Reshaping a helical minibinder against a DUF7344 domain

The binder covered a helical surface of a DUF7344 domain-containing protein from Natrinema, where positively charged arginines lie among nonpolar side chains. It had 83 residues in three helices, and the first two faced the target.

Target sequence: MTHQDGASSEAQPVIDRSLAALSDPYRRSVCRYAMRTQTTRLDHAEIADYIVDRASPADDLDRRTVATELRHLHLPKLEDAGLLEYERDSGVVHADRERIADRLERLRATIAELQDVSIDR

Starting binder: MLSENEKADALFDILDIGLDALIQSYKYYEKNPDDKEAKELYLYVKDLFARFLSKFHNGELTEKELKEAIKAFKEKKKKLKKQ

Co-folded model of the target and the binder:
């Protein structure tokens, strides 16, 4: 019983955390990649390659810079939002289609709850 | 109809534009609660986004509906930038 209050008290921070995590296009690309692959164990370097390979040549992305930002900014933020687990020492990311879909369903449910809040004229 | 990869791409195509539109319209309405157009825009974007996600979750989303949703979100996002 005592642990339920902790989960309930974070309902609004969870929506903000999920929205903040998915507000960045690179973080969305990480999740897109994880949903497209059939494995649950990914390497941060292959994710960086995916992001660079999808970018327009005009973006002139540097793979080393993208990989650095993934390790130090994006993967930690996604882990904090519960979208994946990140082993910093090894560069291994644990994510799968079902975990990401579950978090997105929670986001959908929260958005539907906002729709039920009366903001009458 | 859509493969697993096409479903993932469709979902994130909508997230790429629809979530941004939802967040921006919400923040604008929150700061302008007496603005009737701000309220109407937010409610429209919220409803469109919620219905899209419901259809995606239920496996009912067609490629035509995806393209129409993307166009609708782009149109409303432009309206927000005029603010």
């Amino acid at each position: 019983m005592t642990h339920q209050d902790g989960a309930s008290s974070e309902a609004q921070p969870v929506i903000d955390r999920s929205l903040a995590a998915l507000s960045d296009p690179y973080r969305r690309s990480v999740c897109r990649y994880a949903m497209r692959t059939q494995t649950t164990r990914l390497d941060h370097a292959e994710i960086a390659d995916y992001i660079v390979d999808r970018a327009s040549p005009a973006d002139d992305l540097d793979r080393r810079t993208v990989a650095t930002e993934l390790r130090h900014l994006h993967l930690p933020k996604l882990e904090d939002a519960g979208l994946l687990e990140y082993e910093r020492d090894s560069g291994v990311v644990h994510a799968d289609r079902e975990r990401i879909a579950d978090r997105l369903e929670r986001l959908r449910a929260t958005i539907a709850e906002l729709q039920d809040v009366s903001i009458d004229r | 109809m859509l493969s697993e990869n096409e479903k993932a791409d469709a979902l994130f195509d909508i997230l790429d534009i629809g979530l941004d539109a939802l967040i921006q319209s919400y923040k604008y309405y929150e700061k302008n609660p007496d603005d009737k157009e701000a309220k109407e825009l937010y409610l429209y974007v919220k409803d469109l986004f919620a219905r899209f996600l419901s259809k995606f979750h239920n496996g009912e989303l067609t490629e035509k509906e995806l393209k129409e949703a993307i166009k609708a979100f782009k149109e409303k996002k432009k309206k927000l930038k005029k603010q």

All structures were computed, and every verdict on binding was a prediction from the modelled interface, not a measurement. A script made each variant from the incumbent, the best design so far. Throughout, swapped residues belong to the binder and the residues they touch belong to the target.

The first variant, E4Y/N5I/L11N, altered helix 1, where E4 grazed target R97, N5 rested on R36, and L11 lay against M35 and L104. It ranked far lower, with no reliable binding pose. A polar asparagine may have suited the greasy site of L11 poorly, though the other swaps could share the blame.

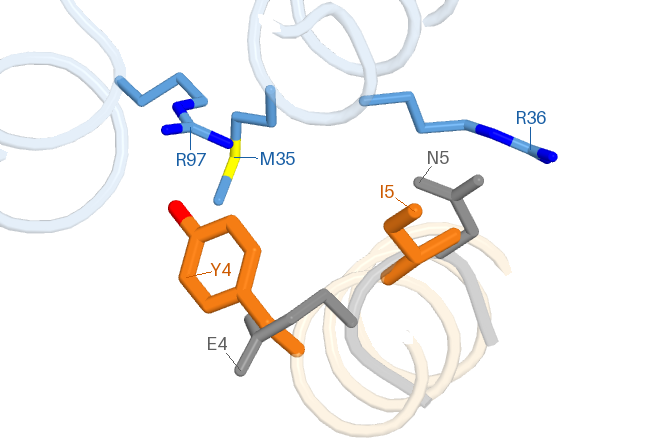
N5I and E4Y near target M35, R36 and R97, with old side chains gray, new ones orange and target residues blue. The close-ups each come from a single predicted structure, whose polar contacts are dashed; only those that persist from model to model count as bonds in the text.

In F12L/Y29V/Y42M, the original F12 nestled among target R28, C31, R32 and M35, Y29 met I119, and Y42 brushed L114 and I119. Predicted binding diminished sharply, and the binder could not be placed with confidence. Removing three aromatic rings probably sacrificed too much packing.

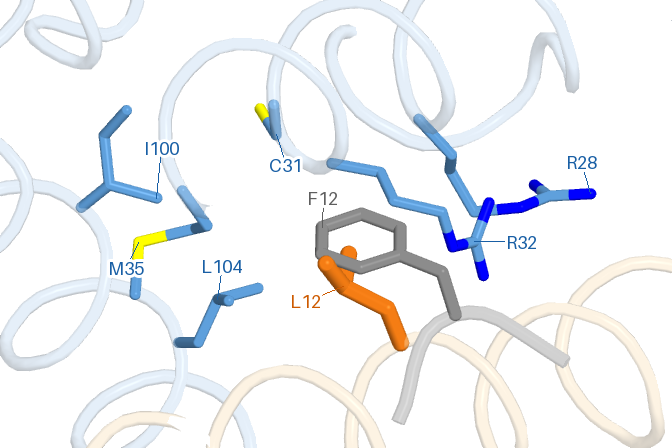
F12L among target R28, C31, R32, M35 and L104.

F12L/F49N/L53T paired the same swap at 12 with changes in helix 2, where F49 leaned on target I111 and L53 on R108. This variant also ranked far lower and lacked a dependable pose. Smaller or more polar side chains likely weakened the nonpolar faces of both helices.

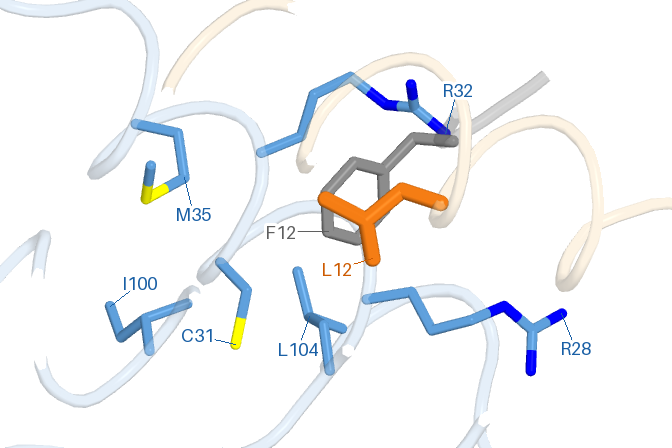
F12L beside target R28, C31, R32 and M35.

Next came A8I/H57Y/K82A. A8 touched target M35, H57 touched E105, and K82, in helix 3, had no lasting contact. The swaps were predicted to boost binding, and the variant became the incumbent. I8 reached both M35 and R36, while Y57 packed against L104 and E105 and hydrogen-bonded to their backbone. Either larger side chain could explain the gain, which came despite binder L11 losing M35.

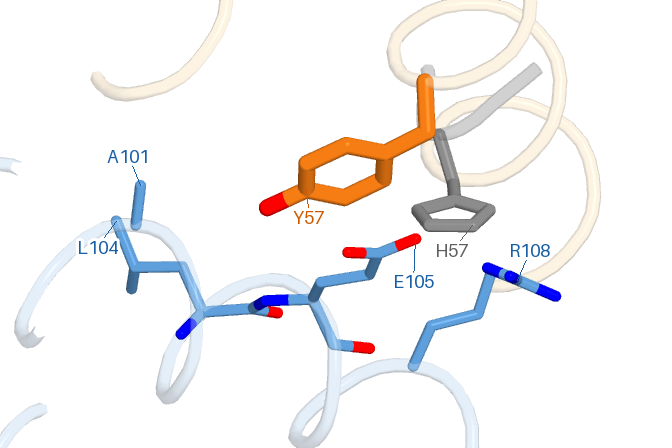
H57Y near target L104 and E105.

Y26R/K39R/S54G changed peripheral positions: Y26 skimmed target L114, S54 skimmed R108, and K39 had no steady partner. The ranking was essentially unchanged, so the incumbent stayed. R26 only grazed L114 and V117, and G54 remained marginal, suggesting that little depended on these side chains.

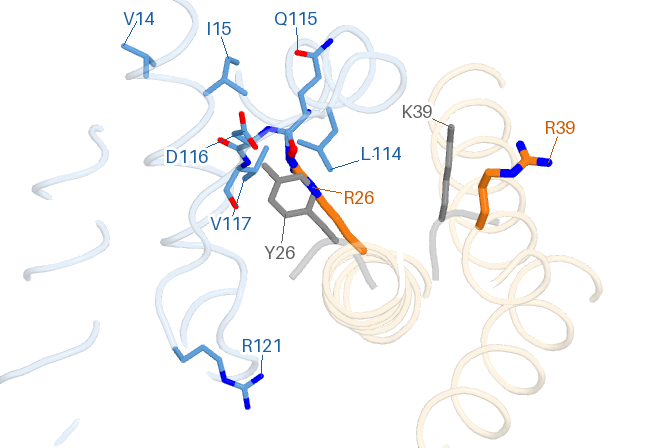
Y26R and K39R near target L114, Q115 and V117.

D13E/D16E/Y26T replaced the tyrosine near target L114 and lengthened two acids. D13 had formed a salt bridge with R32, and D16 with R28 and R32. The variant ranked lower. Both positions lost their salt bridges, E16 merely rested on R28, and T26 made no steady contact, although binder E4 gained a bridge to R97. Glutamate keeps the charge of aspartate, but its extra carbon apparently put that charge in the wrong place.

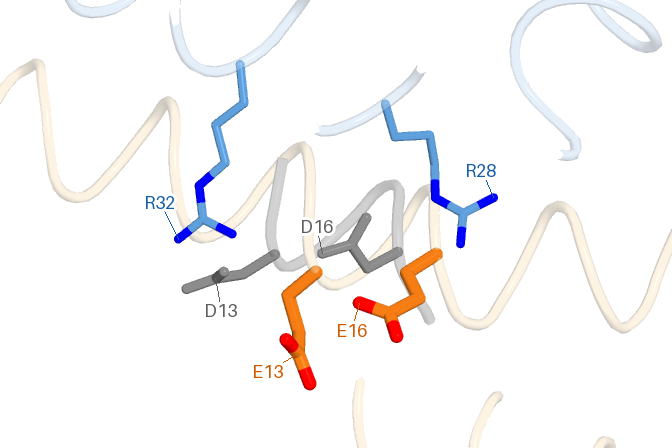
D13E and D16E beside target R28 and R32.

Before L15E/Y42L/L53I, L15 sat loosely by target R28, L104 and L107, Y42 touched Q115, and L53 touched R108. The swaps were predicted to diminish binding greatly, leaving no trustworthy pose. Burying a charge beside two leucines was a plausible cause, since glutamate is costly to strip of water.

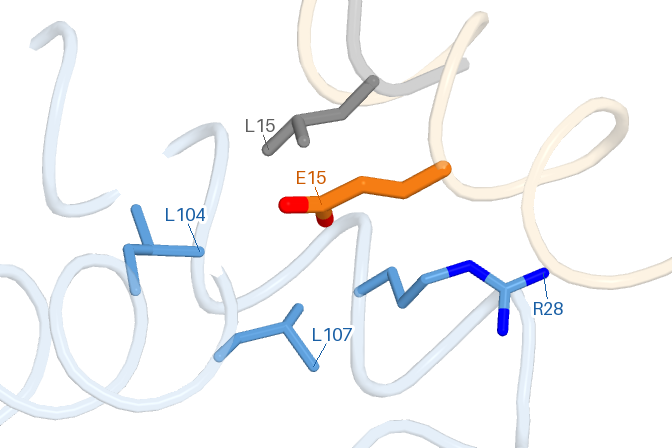
L15E near target R28, L104 and L107.

D9N/F12V/Y26M involved the salt bridges from D9 to target R32 and R36, the F12 pocket, which now included L104, and the light touch of Y26 on L114. It ranked far below the incumbent, and its placement was uncertain. Asparagine lacks the charge for those bridges, and valine would probably leave the pocket underfilled.

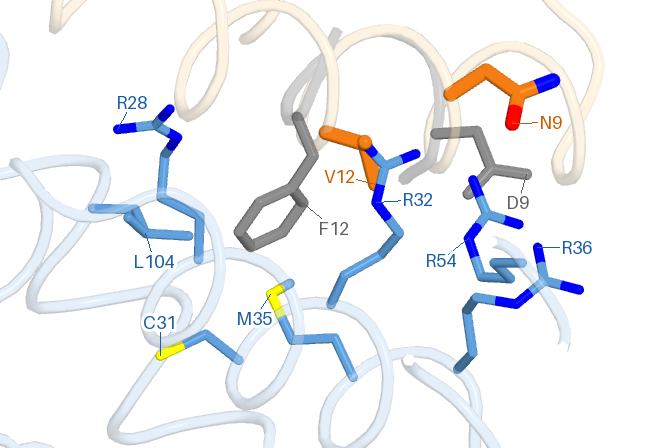
F12V and D9N, laid onto the earlier pose, near target R28, C31, R32, M35 and R36.

I8H/D9Q/Y26L revisited D9 and Y26 along with I8, which lay on target M35 and R36. Predicted binding diminished. The binder shifted, bringing H8 against M35, A101 and L104 and leaving L26 with only a faint contact. Q9 hydrogen-bonded to R32 but formed no salt bridges, and binder N5 lost R36. New packing by binder L15 apparently could not make up for these losses.

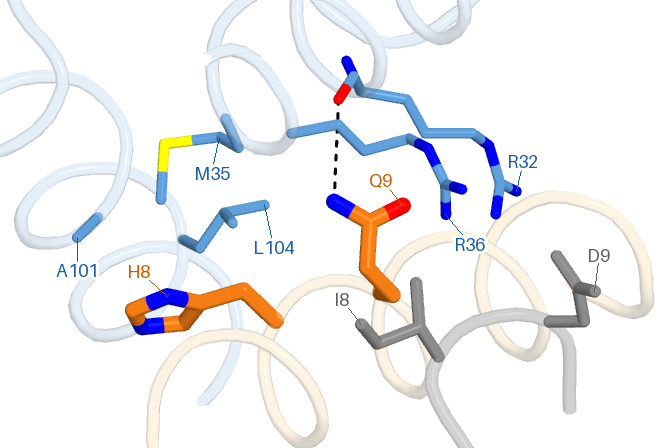
I8H and D9Q near target R32, M35, R36, A101 and L104, with the old binder laid onto the new pose.

F12E/D13Q/L43W replaced the pocket ring, an acid paired with target R32, and a leucine that brushed V117. The variant ranked far lower and yielded no convincing complex. Although arginines border the pocket, C31, M35 and L104 make it a likely poor home for a charge.

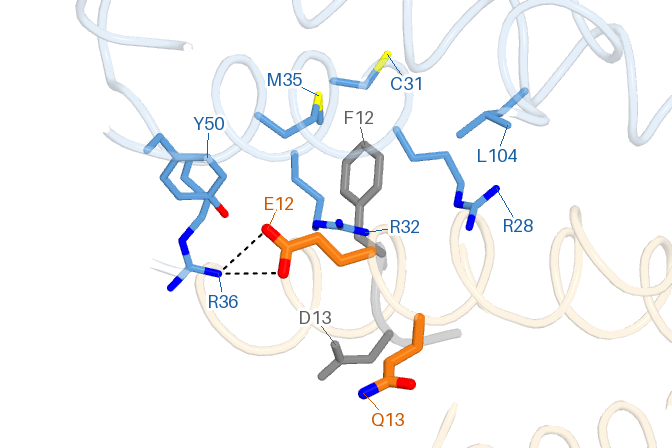
F12E and D13Q near target R28, C31, R32 and M35.

F12A/L19I/L43Q changed F12 and L43 again, together with binder L19, which packed against target L19, L22 and L107. A steep fall in binding was predicted, with no settled pose. Alanine presumably left most of the pocket empty.

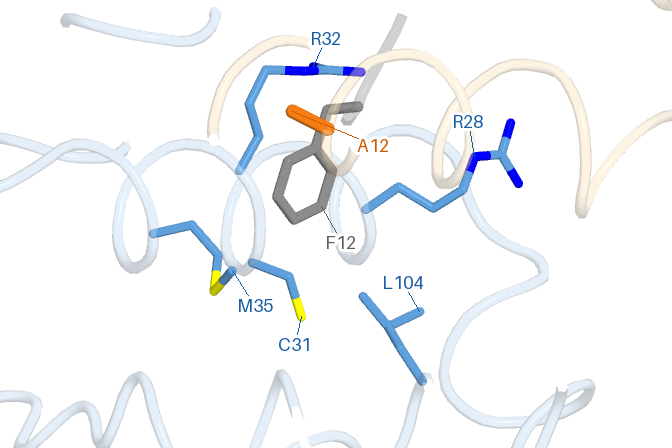
F12A among target R28, C31, R32, M35 and L104.

L19I/E40D/S54G repeated the swap beside those target leucines, adding changes at E40, which had no stable contact, and S54, at the edge of R108. It ranked higher and became the incumbent. I19 kept target L19 and L22 but lost L107, while D40 and G54 added no contacts. Elsewhere, binder D20 gained a salt bridge to R28 and A50 met A112, so the benefit may have been indirect.

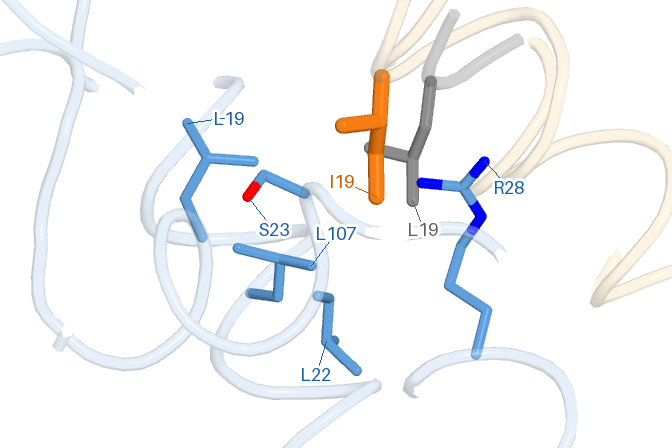
L19I near target L19, L22 and L107.

In F12W/E30Q/A50V, F12 occupied its pocket, E30 had no steady partner, and A50 touched target A112. The combination was predicted to boost binding and was carried forward. W12 retained the pocket contacts and extended to target L22, while V50 added I111. The pose shifted, restoring binder L11 to M35 but breaking the bridge from binder D20. Fuller nonpolar packing probably helped, though neither enlargement was tested alone.

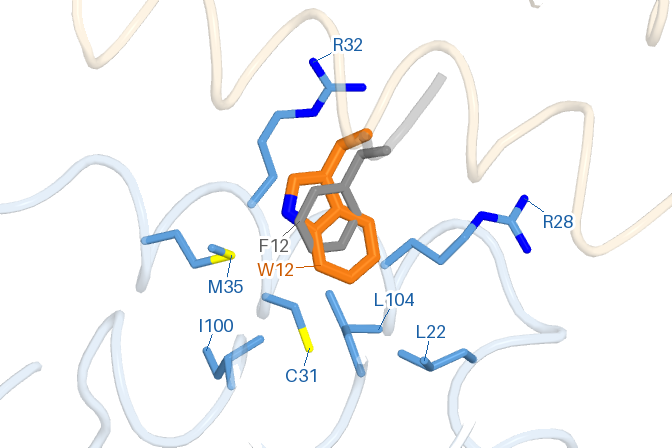
F12W among target L22, R28, C31, R32, M35 and L104.

W12Y/D16Y/Y57V exchanged the new pocket residue, the acid bridging target R28 and R32, and the tyrosine on E105. It ranked far lower, with no credible pose. Tyrosine at 16 could not form salt bridges, and at 12 it may have pushed a hydroxyl into nonpolar surroundings.

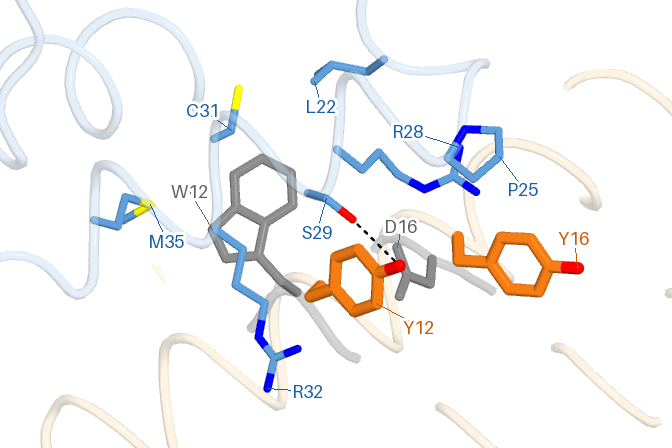
W12Y and D16Y near target L22, R28, C31, R32 and M35.

E4M/L43A/V50M acted on E4, paired with target R97, on L43, then without steady contact, and on V50, against I111 and A112. This variant ranked lower. M50 also reached R108 and A43 grazed I119, but M4 scarcely touched R97 and binder L11 lost M35. The missing salt bridge may have outweighed the added packing.

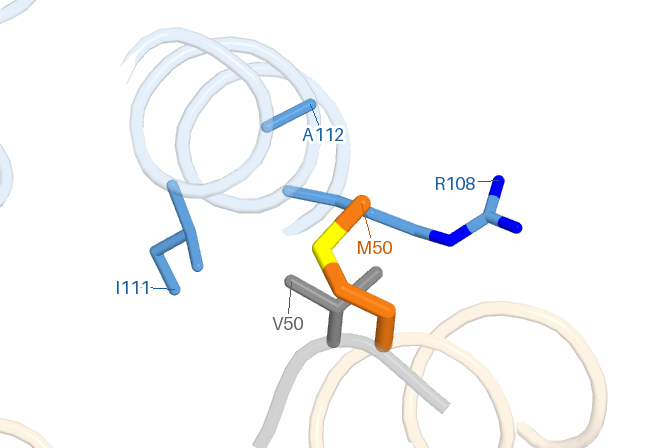
V50M beside target R108, I111 and A112.

D9H/D16Y/Y42I replaced two acids that between them held target R28, R32 and R36, plus a tyrosine skimming Q115. Predicted binding was greatly diminished, and no firm pose emerged. The arginine cluster had likely lost too many of its negative partners.

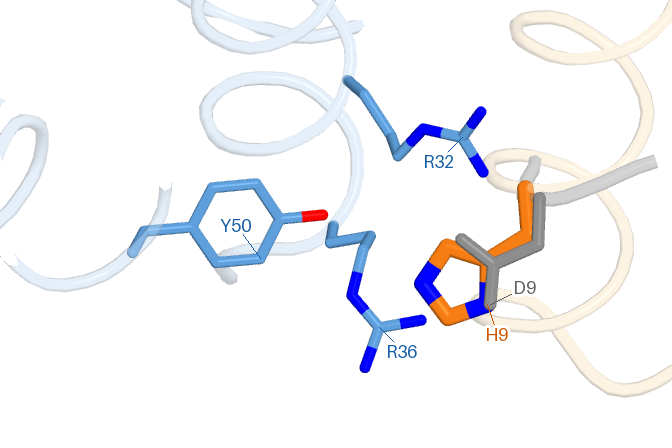
D9H, laid onto the earlier pose, near target R32 and R36.

I8V/I19E/I23W changed three isoleucines of helix 1. I8 touched target M35, R36 and R97, I19 touched L22, and I23 touched L19 and S23. The variant fell far below the incumbent in rank and could not be positioned reliably. A charge against leucine, or crowding by tryptophan, could have disrupted this nonpolar patch.

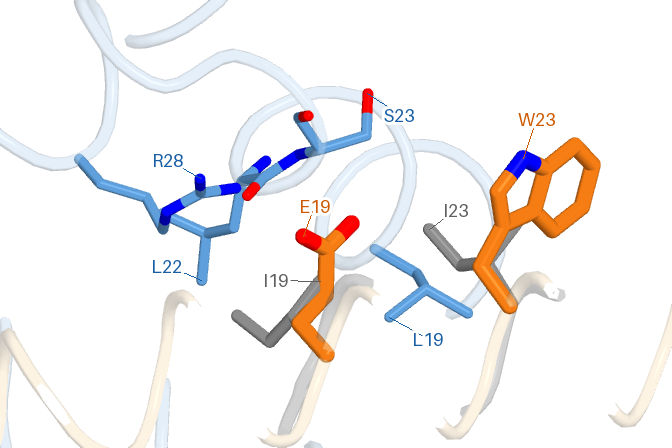
I19E and I23W, laid onto the earlier pose, near target L19, L22 and S23.

For I19V/Y44E/Y57H, the outgoing I19 lay on target L22, Y44 had no regular contact, and Y57 lay on E105. It ranked higher and took over as incumbent. V19 and H57 kept the same partners, E44 found none, and binder L22 newly met target L19. The smaller valine may have let the helix settle closer, but the contacts explained little. The return to histidine suggested that Y57 was dispensable.

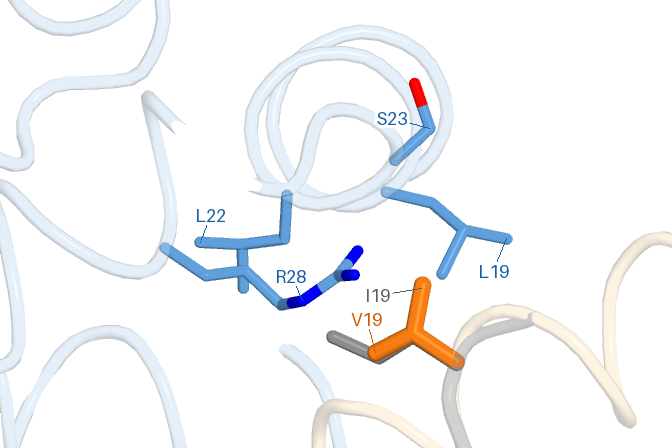
I19V near target L19 and L22.

V19I/D40K/F49L altered V19, on target L22, D40, without a steady partner, and F49, on L107 and I111. Predicted binding held about level, and the incumbent was retained. I19 still touched L22, L49 kept only I111, and binder F56 picked up A101. Modest changes between nonpolar side chains seemed tolerable here.

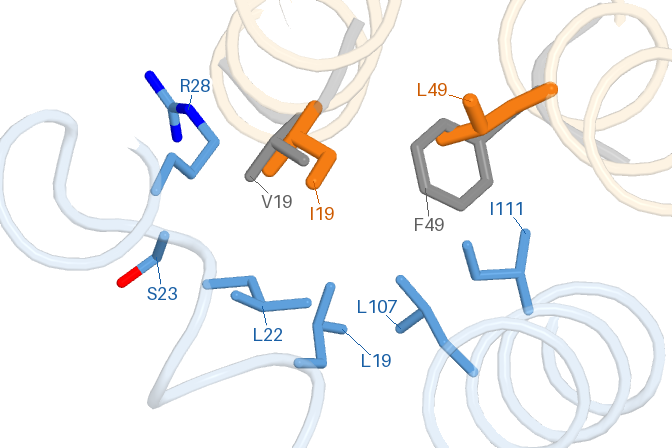
V19I and F49L near target L22, L107 and I111.

The best design overall was therefore the I19V/Y44E/Y57H variant. It ranked far higher than the start, had a confidently predicted interface, and differed from the start by A8I/F12W/L19V/E30Q/E40D/Y44E/A50V/S54G/K82A.

Final binder: MLSENEKIDALWDILDIGVDALIQSYKYYQKNPDDKEAKDLYLEVKDLFVRFLGKFHNGELTEKELKEAIKAFKEKKKKLKAQ

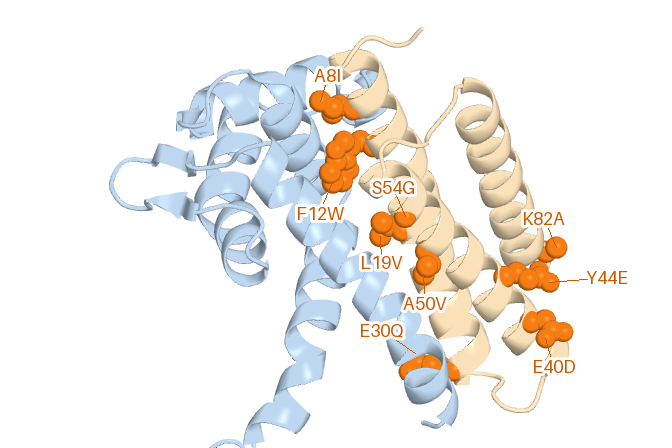
The final complex, with the target pale blue, the binder pale orange, and side chains that differ from the start as orange spheres.

Although swaps were only ever tested in groups, the predictions favored a consistent pattern. Binder position 12 called for a large aromatic, tryptophan in the best design, in the pocket formed by target L22, R28, C31, R32, M35 and L104. Aspartates at binder 9, 13 and 16 suited target R28, R32 and R36, with glutamate at 4 facing R97. Around this core, the models favored nonpolar binder residues: isoleucine at 8 and leucine at 11 against target M35, leucine at 15 against L104, valine or isoleucine at 19 against L22, and positions 49, 50 and 53 along target L107 to A112. They disfavored variants that shrank the ring at 12 or made it polar, neutralized or lengthened the aspartates, or put charged or polar groups into the nonpolar patches.